Substitutions in an antibody Fv against archaeal SRP19

The target was the archaeal signal recognition particle 19 kDa protein (SRP19).

Target sequence: MTVDPEDAIVLWPSYFDLRVARAAGRKVAKKKAVEGPTAHMVFEAVKSLGLDCILELEKAYPRFWHKHEGRVLVEPKLKKTVLVDKVAAKLKTMPREKA

Starting Fv, numbered sequentially along each chain: VH: QVQLPESGPRLVKPSETLSLTCSVSGESIISGVSLYTWIRQHPGKGLEWIGNINKFGVTDYSPSLKTRLTISIDTSKNQFYLRLNSATAADTAVYYCAREVELPDEGSLQGFYIYVWGQGTTVTVSS VL: DIVMTQSPLSLPVTPGEPASISCRSSQSLVDSDGYSYLDWYLQKPGQSPQLLIYLASERASGVPDRFSGSGSGTYFTLKISRVEAEDVGVYYCMQDGTDVYTFGQGTKVEIK

Folding the sequences together gives this model.
Amino acid sequence: MTVDPEDAIVLWPSYFDLRVARAAGRKVAKKKAVEGPTAHMVFEAVKSLGLDCILELEKAYPRFWHKHEGRVLVEPKLKKTVLVDKVAAKLKTMPREKA
Amino acid sequence: QVQLPESGPRLVKPSETLSLTCSVSGESIISGVSLYTWIRQHPGKGLEWIGNINKFGVTDYSPSLKTRLTISIDTSKNQFYLRLNSATAADTAVYYCAREVELPDEGSLQGFYIYVWGQGTTVTVSS
Amino acid sequence: DIVMTQSPLSLPVTPGEPASISCRSSQSLVDSDGYSYLDWYLQKPGQSPQLLIYLASERASGVPDRFSGSGSGTYFTLKISRVEAEDVGVYYCMQDGTDVYTFGQGTKVEIK
Repeated sequence: MTVDPEDAIVLWPSYFDLRVARAAGRKVAKKKAVEGPTAHMVFEAVKSLGLDCILELEKAYPRFWHKHEGRVLVEPKLKKTVLVDKVAAKLKTMPREKA
Repeated sequence: QVQLPESGPRLVKPSETLSLTCSVSGESIISGVSLYTWIRQHPGKGLEWIGNINKFGVTDYSPSLKTRLTISIDTSKNQFYLRLNSATAADTAVYYCAREVELPDEGSLQGFYIYVWGQGTTVTVSS
Repeated sequence: DIVMTQSPLSLPVTPGEPASISCRSSQSLVDSDGYSYLDWYLQKPGQSPQLLIYLASERASGVPDRFSGSGSGTYFTLKISRVEAEDVGVYYCMQDGTDVYTFGQGTKVEIK
């Protein structure tokens, strides 16, 4: 494990989710967001950027009303805003989840 | 082809609510990934973006209109709506509904861009 | 609010000659992904607007290659290499790098 949780950048799936309003925690513009990304998809996107990361499946976003969506802890090589945008771009290229 | 006819009262009295409907034909709102958008154009002036909504009901509004503005969507009727409370003469304009689409050119995802436009409907706010 | 300012506001042209329209933003439109989120629209007389250019320089499908966009940051240019009669109308730039979009005031292009 090369990522120190105290120094890591935290990425929540809600950051990238078209179903989530900006005020509720979305971090990218709707035009860059995807429908219903999972923590596992975020983890795979971060790995595809060549960054060390940890997938934590049982964590909940701190806001009221949100589920246990999991999160990804990412090594702090990039500024958070840059990382968020690169992950969003990768997520758009990944297969969309479907029931 | 996708068409976006706008409908609603063409005359609105001051202080009343301006209400418009956009009917989406040629595709289903729930089956795609689009943003549904309102834009207006004042007489002799340029375009003004009002706001948009997605199929999940997530909206964004122009800051200048936000306090009076509601955009809503009904996926079962394949329609989305504009409500602008407390209308004034400054709200007289041609109102367009539009659809923002993902531009899939070369597979590089750049987001949603306003690509499909309705015909526009004139709304006059007058006594 | 990001303010978009176009110049000139009126542009009389002669068919066959080049034309150029500028657009300035009050803030940088370059996102952390390196792209400038500036689009160009044309509204021909009696018609709804149509998308010409997105991401400062990418032509929308079906747009002739005589239209080109350039620029980054706060200053952008739309060029028409050789104006045709069908190119008359009002050109708008628009920023859409956030969830809130802003149009420029428009540039009316008409034949001399």

All structures and effects on binding were predicted computationally, and none was measured.

Changing heavy tyrosine 113 to arginine was predicted to be tolerated. The tyrosine had rested against target Lys31, whereas the arginine found no stable partner, and light Asp96 lost its salt bridge to the same lysine. The ring therefore appeared dispensable, but with nothing gained, the starting Fv remained the working design.

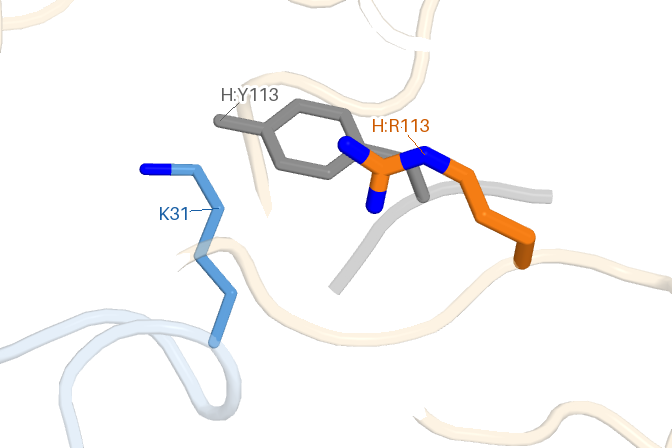
Heavy tyrosine 113 to arginine beside target Lys31, with the old side chain gray, the new one orange and the target blue. These views use one predicted model apiece and draw its polar contacts as dashes; the discussion ignores those that don't recur across predictions.

Heavy leucine 35 to tyrosine, paired with heavy asparagine 54 to leucine, was predicted to be severely damaging. Heavy Tyr35 still lay against target Lys30, while heavy Leu54 replaced a hydrogen bond to the backbone of target Leu18 with packing. Losses elsewhere included the salt bridge from heavy Glu102 to target Lys92. Added bulk may have shifted the interface, although neither substitution could be blamed alone.

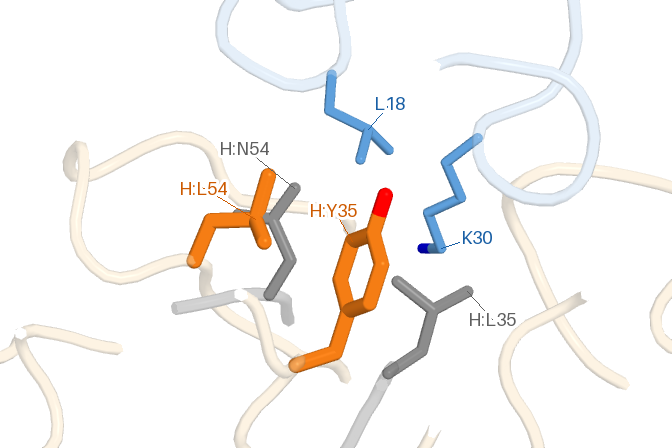
Heavy leucine 35 to tyrosine and asparagine 54 to leucine, with target Leu18 and Lys30.

Light aspartate 99 to serine was also strongly damaging in the prediction. The aspartate had formed salt bridges with target Arg22 and Arg26, touched Ala29 and hydrogen-bonded to the backbone of Lys30. Without it the complex could not be modelled reliably, suggesting that this carboxylate anchored the Fv to a basic patch.

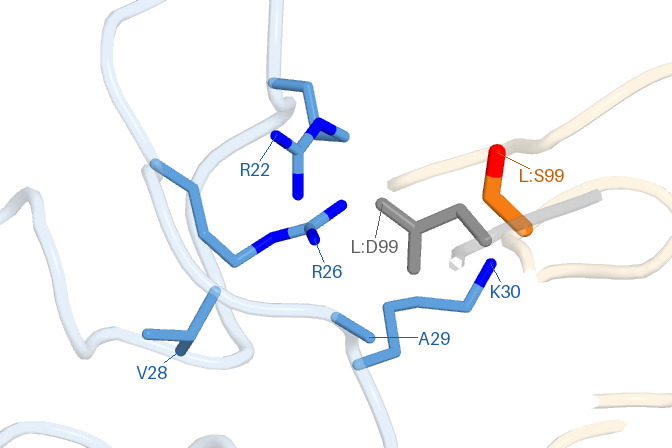
Light aspartate 99 to serine among target Arg22, Arg26, Ala29 and Lys30.

Lengthening heavy aspartate 60 to glutamate was predicted to be damaging. Its salt bridge moved from target Lys30 to Arg26, leaving only packing against the lysine. Since the charge was unchanged, the placement of the carboxylate probably mattered.

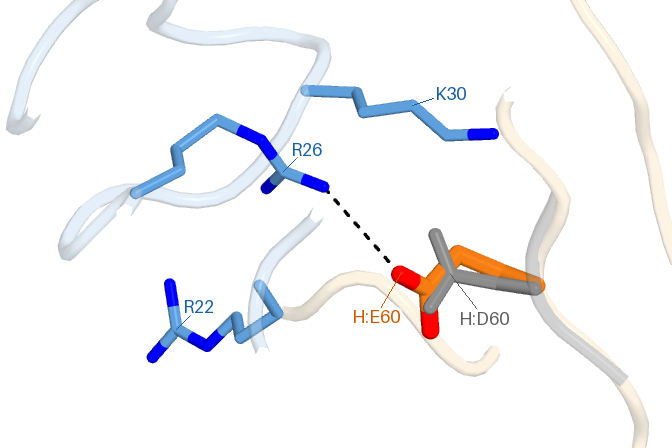
Heavy aspartate 60 to glutamate near target Arg22, Arg26 and Lys30.

The next variant combined heavy valine 58 to tyrosine, heavy aspartate 60 to tyrosine, heavy tyrosine 113 to lysine and light aspartate 31 to lysine, and was predicted to be severely damaging. No dependable binding arrangement emerged. The two aspartates had paired with target Lys30 and Lys32, respectively, and the valine had touched target Arg19, Ala21 and Lys30. Removing acids and adding lysines opposite a basic surface plausibly caused repulsion, though crowding by the new rings could also have contributed.

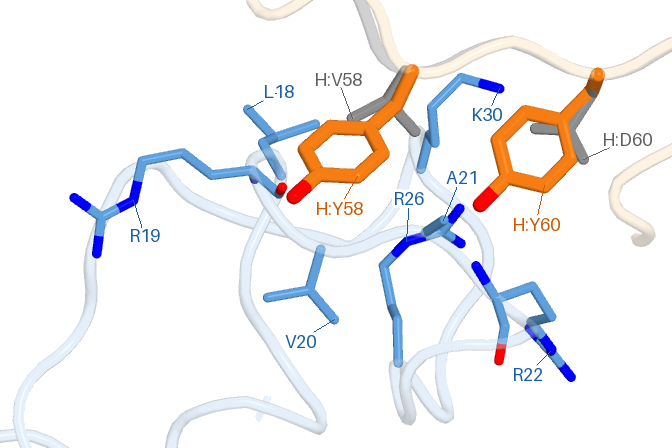
Heavy valine 58 and aspartate 60, each changed to tyrosine, overlaid on the earlier pose near target Arg19, Ala21, Arg26 and Lys30.

Heavy asparagine 54 to threonine together with heavy glutamine 110 to leucine was predicted to be advantageous. Heavy Thr54 gave up the hydrogen bond to the target backbone and settled against Leu18 and Lys30, a site that its compact, branched side chain may have suited. Heavy residue 110 only grazed target Lys31 before and after. The contacts pointed toward the threonine without isolating its effect, and both substitutions entered the working design.

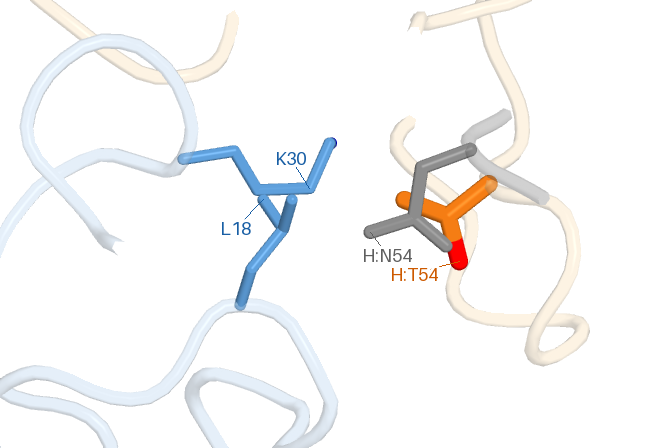
Heavy asparagine 54 to threonine beside target Leu18 and Lys30.

When heavy threonine 54 was then changed to aspartate, the predicted effect was strongly damaging. Packing against target Leu18 and Lys30 all but disappeared, and no salt bridge replaced it. Despite the nearby lysine, this position seemed to need some nonpolar surface more than a negative charge.

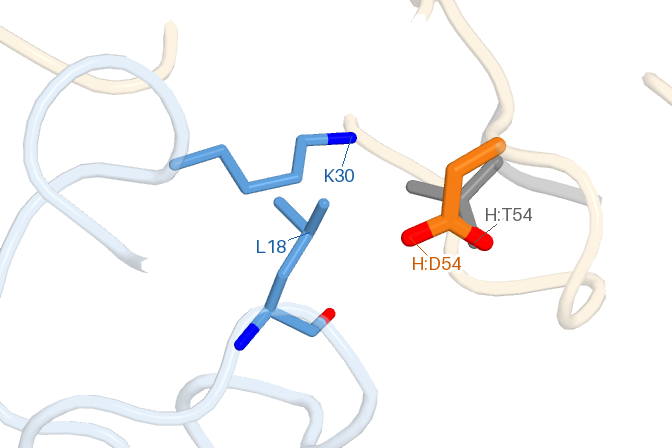
Heavy threonine 54 to aspartate beside target Leu18 and Lys30.

Heavy phenylalanine 56 to glutamine with heavy valine 58 to aspartate was predicted to be damaging. The glutamine kept contact with target Arg19 but not Glu35. The aspartate gained a salt bridge to target Arg26 but lost contact with Val20, and heavy Thr54 came away from target Leu18. New charge pairing apparently did not repay the lost packing.

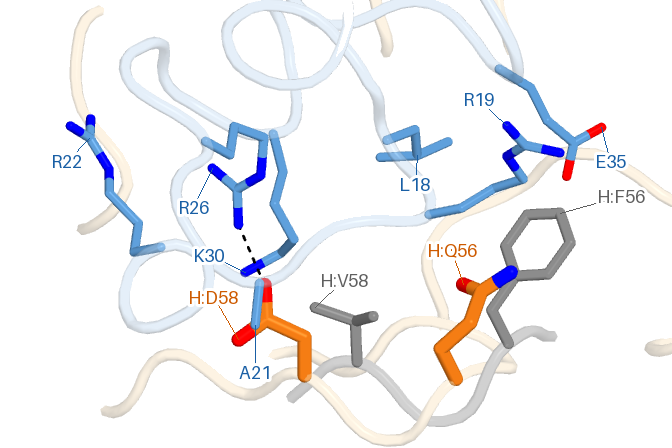
Heavy valine 58 to aspartate and phenylalanine 56 to glutamine, with target Arg19, Ala21, Arg26 and Glu35.

The prediction for heavy serine 108 to tyrosine plus light aspartate 96 to glutamate was likewise damaging. The tyrosine reached target Thr93, which the serine had scarcely met. The glutamate kept a backbone hydrogen bond to target Lys31 but lost the salt bridge, and heavy Phe112 and Tyr113 also lost interactions with that lysine. A looser hold on it may have outweighed the added packing.

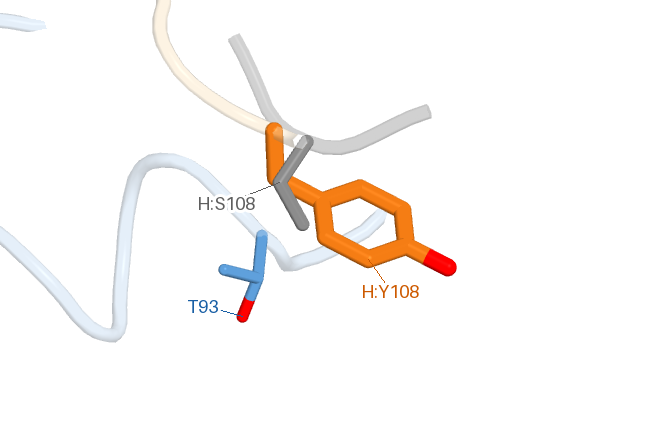
Heavy serine 108 to tyrosine next to target Thr93.

Heavy valine 33 to proline and heavy phenylalanine 56 to serine were together predicted to be tolerated. The proline, like the valine, lay at the fringe of target Leu18 and Glu35. The serine retained contact with target Arg19 while losing Glu35, so an aromatic ring seemed unnecessary there. The working design was unchanged.

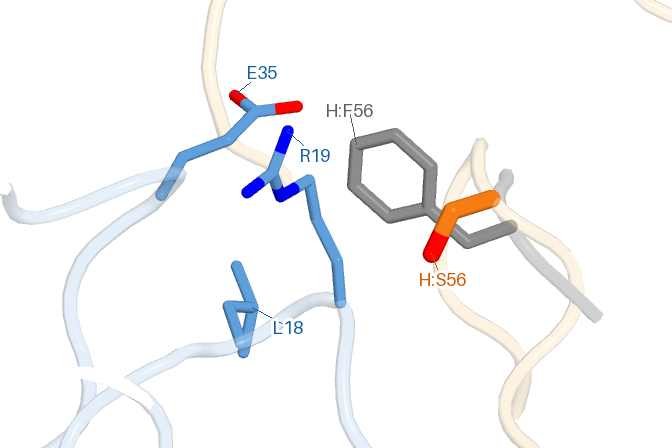
Heavy phenylalanine 56 to serine near target Leu18, Arg19 and Glu35.

A variant carrying the heavy-chain substitutions valine 33 to proline, lysine 55 to arginine, phenylalanine 56 to serine and glycine 111 to threonine was predicted to be advantageous. Heavy Arg55 preserved the salt bridge to target Glu35. Heavy Thr111 supplied packing against target Lys31 that glycine had not, while heavy Tyr113 withdrew from it. Because the proline and serine had been neutral as a pair, the gain probably involved the arginine, the threonine or both. All four were carried forward.

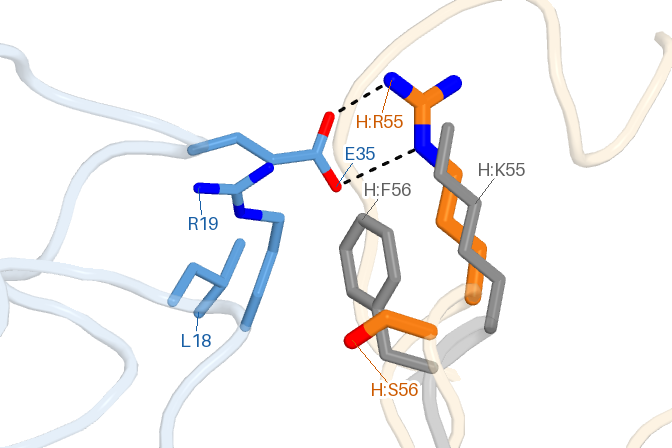
Heavy phenylalanine 56 to serine and lysine 55 to arginine, with target Leu18, Arg19 and Glu35.

On this background, heavy leucine 35 to lysine was predicted to be severely damaging. The leucine had lain against target Lys30, and the variant could not be placed on the target with confidence. A likely cause was the exchange of a nonpolar contact for a positive charge beside another lysine.

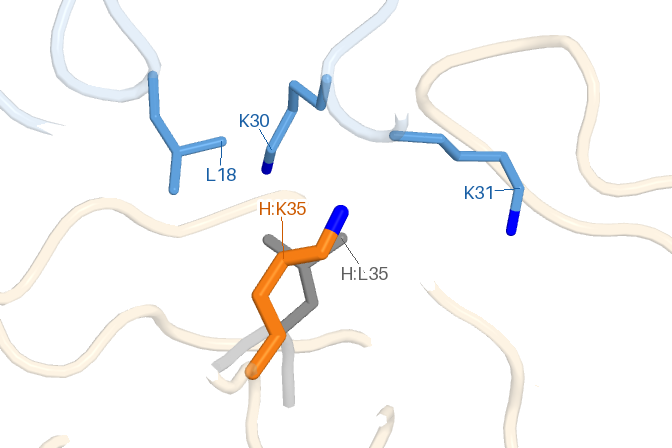
Heavy leucine 35 to lysine near target Leu18, Lys30 and Lys31.

Combining heavy leucine 35 to tryptophan with light aspartate 33 to glutamate, light glycine 97 to asparagine and light tyrosine 101 to phenylalanine was also computed to be strongly damaging. The geometry of the complex became uncertain. The three light residues had made only marginal contact in the working design, so suspicion fell on the bulky tryptophan beside target Lys30, although it was not tested alone.

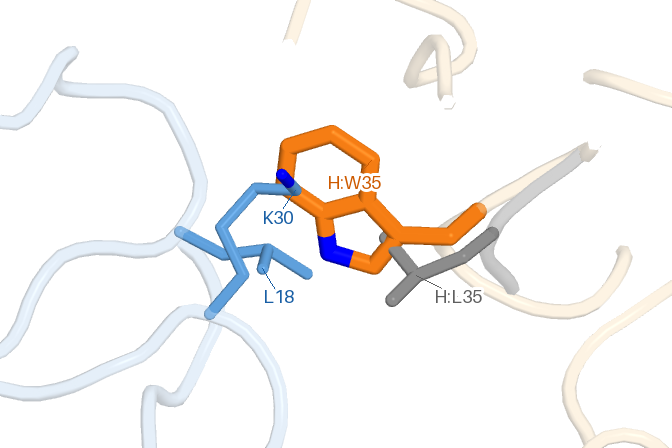
Heavy leucine 35 to tryptophan, overlaid on the earlier pose with target Leu18 and Lys30.

Within the heavy chain, leucine 35 to glutamine, serine 56 to isoleucine, leucine 110 to tyrosine and phenylalanine 112 to leucine were jointly predicted to be severely damaging. Again no trustworthy complex resulted. Heavy Leu35 had contacted target Lys30, heavy Ser56 had touched target Arg19, and heavy Leu110 had made a backbone hydrogen bond to target Lys92. Heavy Phe112 had spanned target Leu18 and Lys31. Reduced nonpolar packing around the adjacent target lysines was one possible explanation.

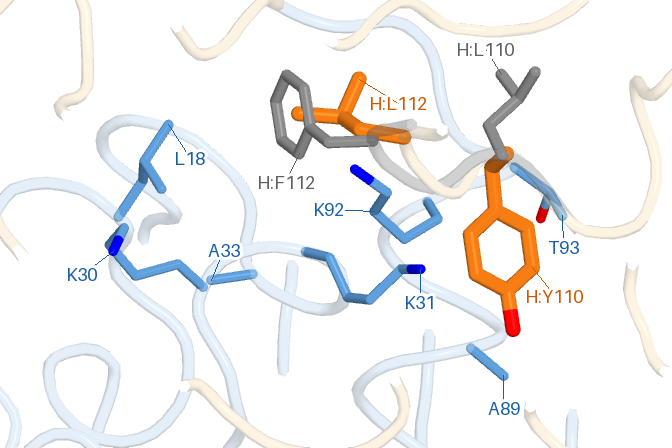
Heavy phenylalanine 112 to leucine and leucine 110 to tyrosine, with target Leu18, Lys30, Lys31 and Lys92.

Light aspartate 33 to asparagine was predicted to be advantageous. The aspartate had paired with target Lys32 in the starting Fv, but in the working design it only brushed that residue and target Asp85. The asparagine hydrogen-bonded to the backbone of target Asp85 and rested against Lys86, while light Ser32 gained a backbone hydrogen bond to the same aspartate. A neutral amide probably relieved repulsion while supplying a hydrogen-bond donor, and the substitution was kept.

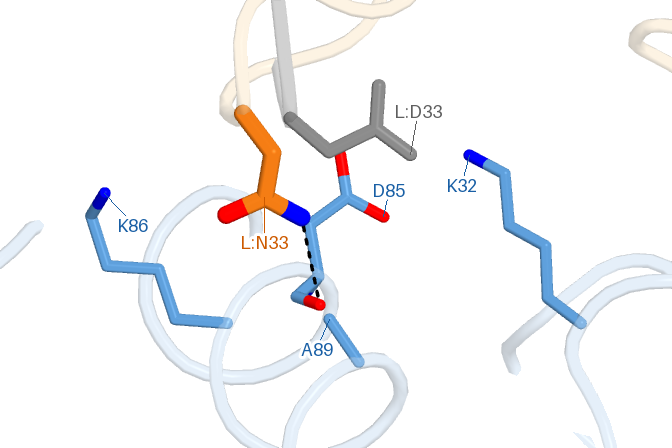
Light aspartate 33 to asparagine among target Lys32, Asp85, Lys86 and Ala89.

This variant was the best overall, with a confidently modelled interface and a large predicted advantage over the starting Fv. It carried heavy Pro33, Thr54, Arg55, Ser56, Leu110 and Thr111, together with light Asn33.

Final Fv: VH: QVQLPESGPRLVKPSETLSLTCSVSGESIISGPSLYTWIRQHPGKGLEWIGNITRSGVTDYSPSLKTRLTISIDTSKNQFYLRLNSATAADTAVYYCAREVELPDEGSLLTFYIYVWGQGTTVTVSS VL: DIVMTQSPLSLPVTPGEPASISCRSSQSLVDSNGYSYLDWYLQKPGQSPQLLIYLASERASGVPDRFSGSGSGTYFTLKISRVEAEDVGVYYCMQDGTDVYTFGQGTKVEIK

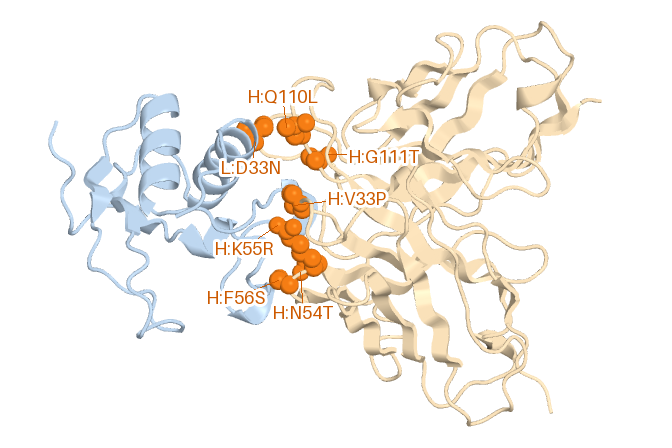
The final complex, with the target pale blue, the Fv pale orange and side chains that differ from the start as orange spheres.

Taken together, the predictions favored precisely placed acids against this largely basic surface. Single substitutions supported aspartate at light 99, facing target Arg26 and the backbone of Lys30, and at heavy 60, facing the charge of Lys30. Light Asp96 and Asp31 paired with target Lys31 and Lys32, respectively, but were changed only in combinations. Heavy Glu102, never varied, engaged target Lys92 and Arg96. Acidic target residues called for different partners: a basic side chain at heavy 55 for Glu35, and neutral hydrogen-bonding groups at light 32 and 33 for Asp85.

Between these charges, the favored design packed heavy Leu35, Thr54, Thr111 and Phe112 around target Leu18, Lys30 and Lys31, and heavy Val58 against target Arg19 to Ala21. The rings at heavy 56 and 113 appeared replaceable. The predictions argued against removing or lengthening the anchoring aspartates, placing an acid at heavy 54 and perhaps 58, or replacing heavy Leu35, most clearly with lysine.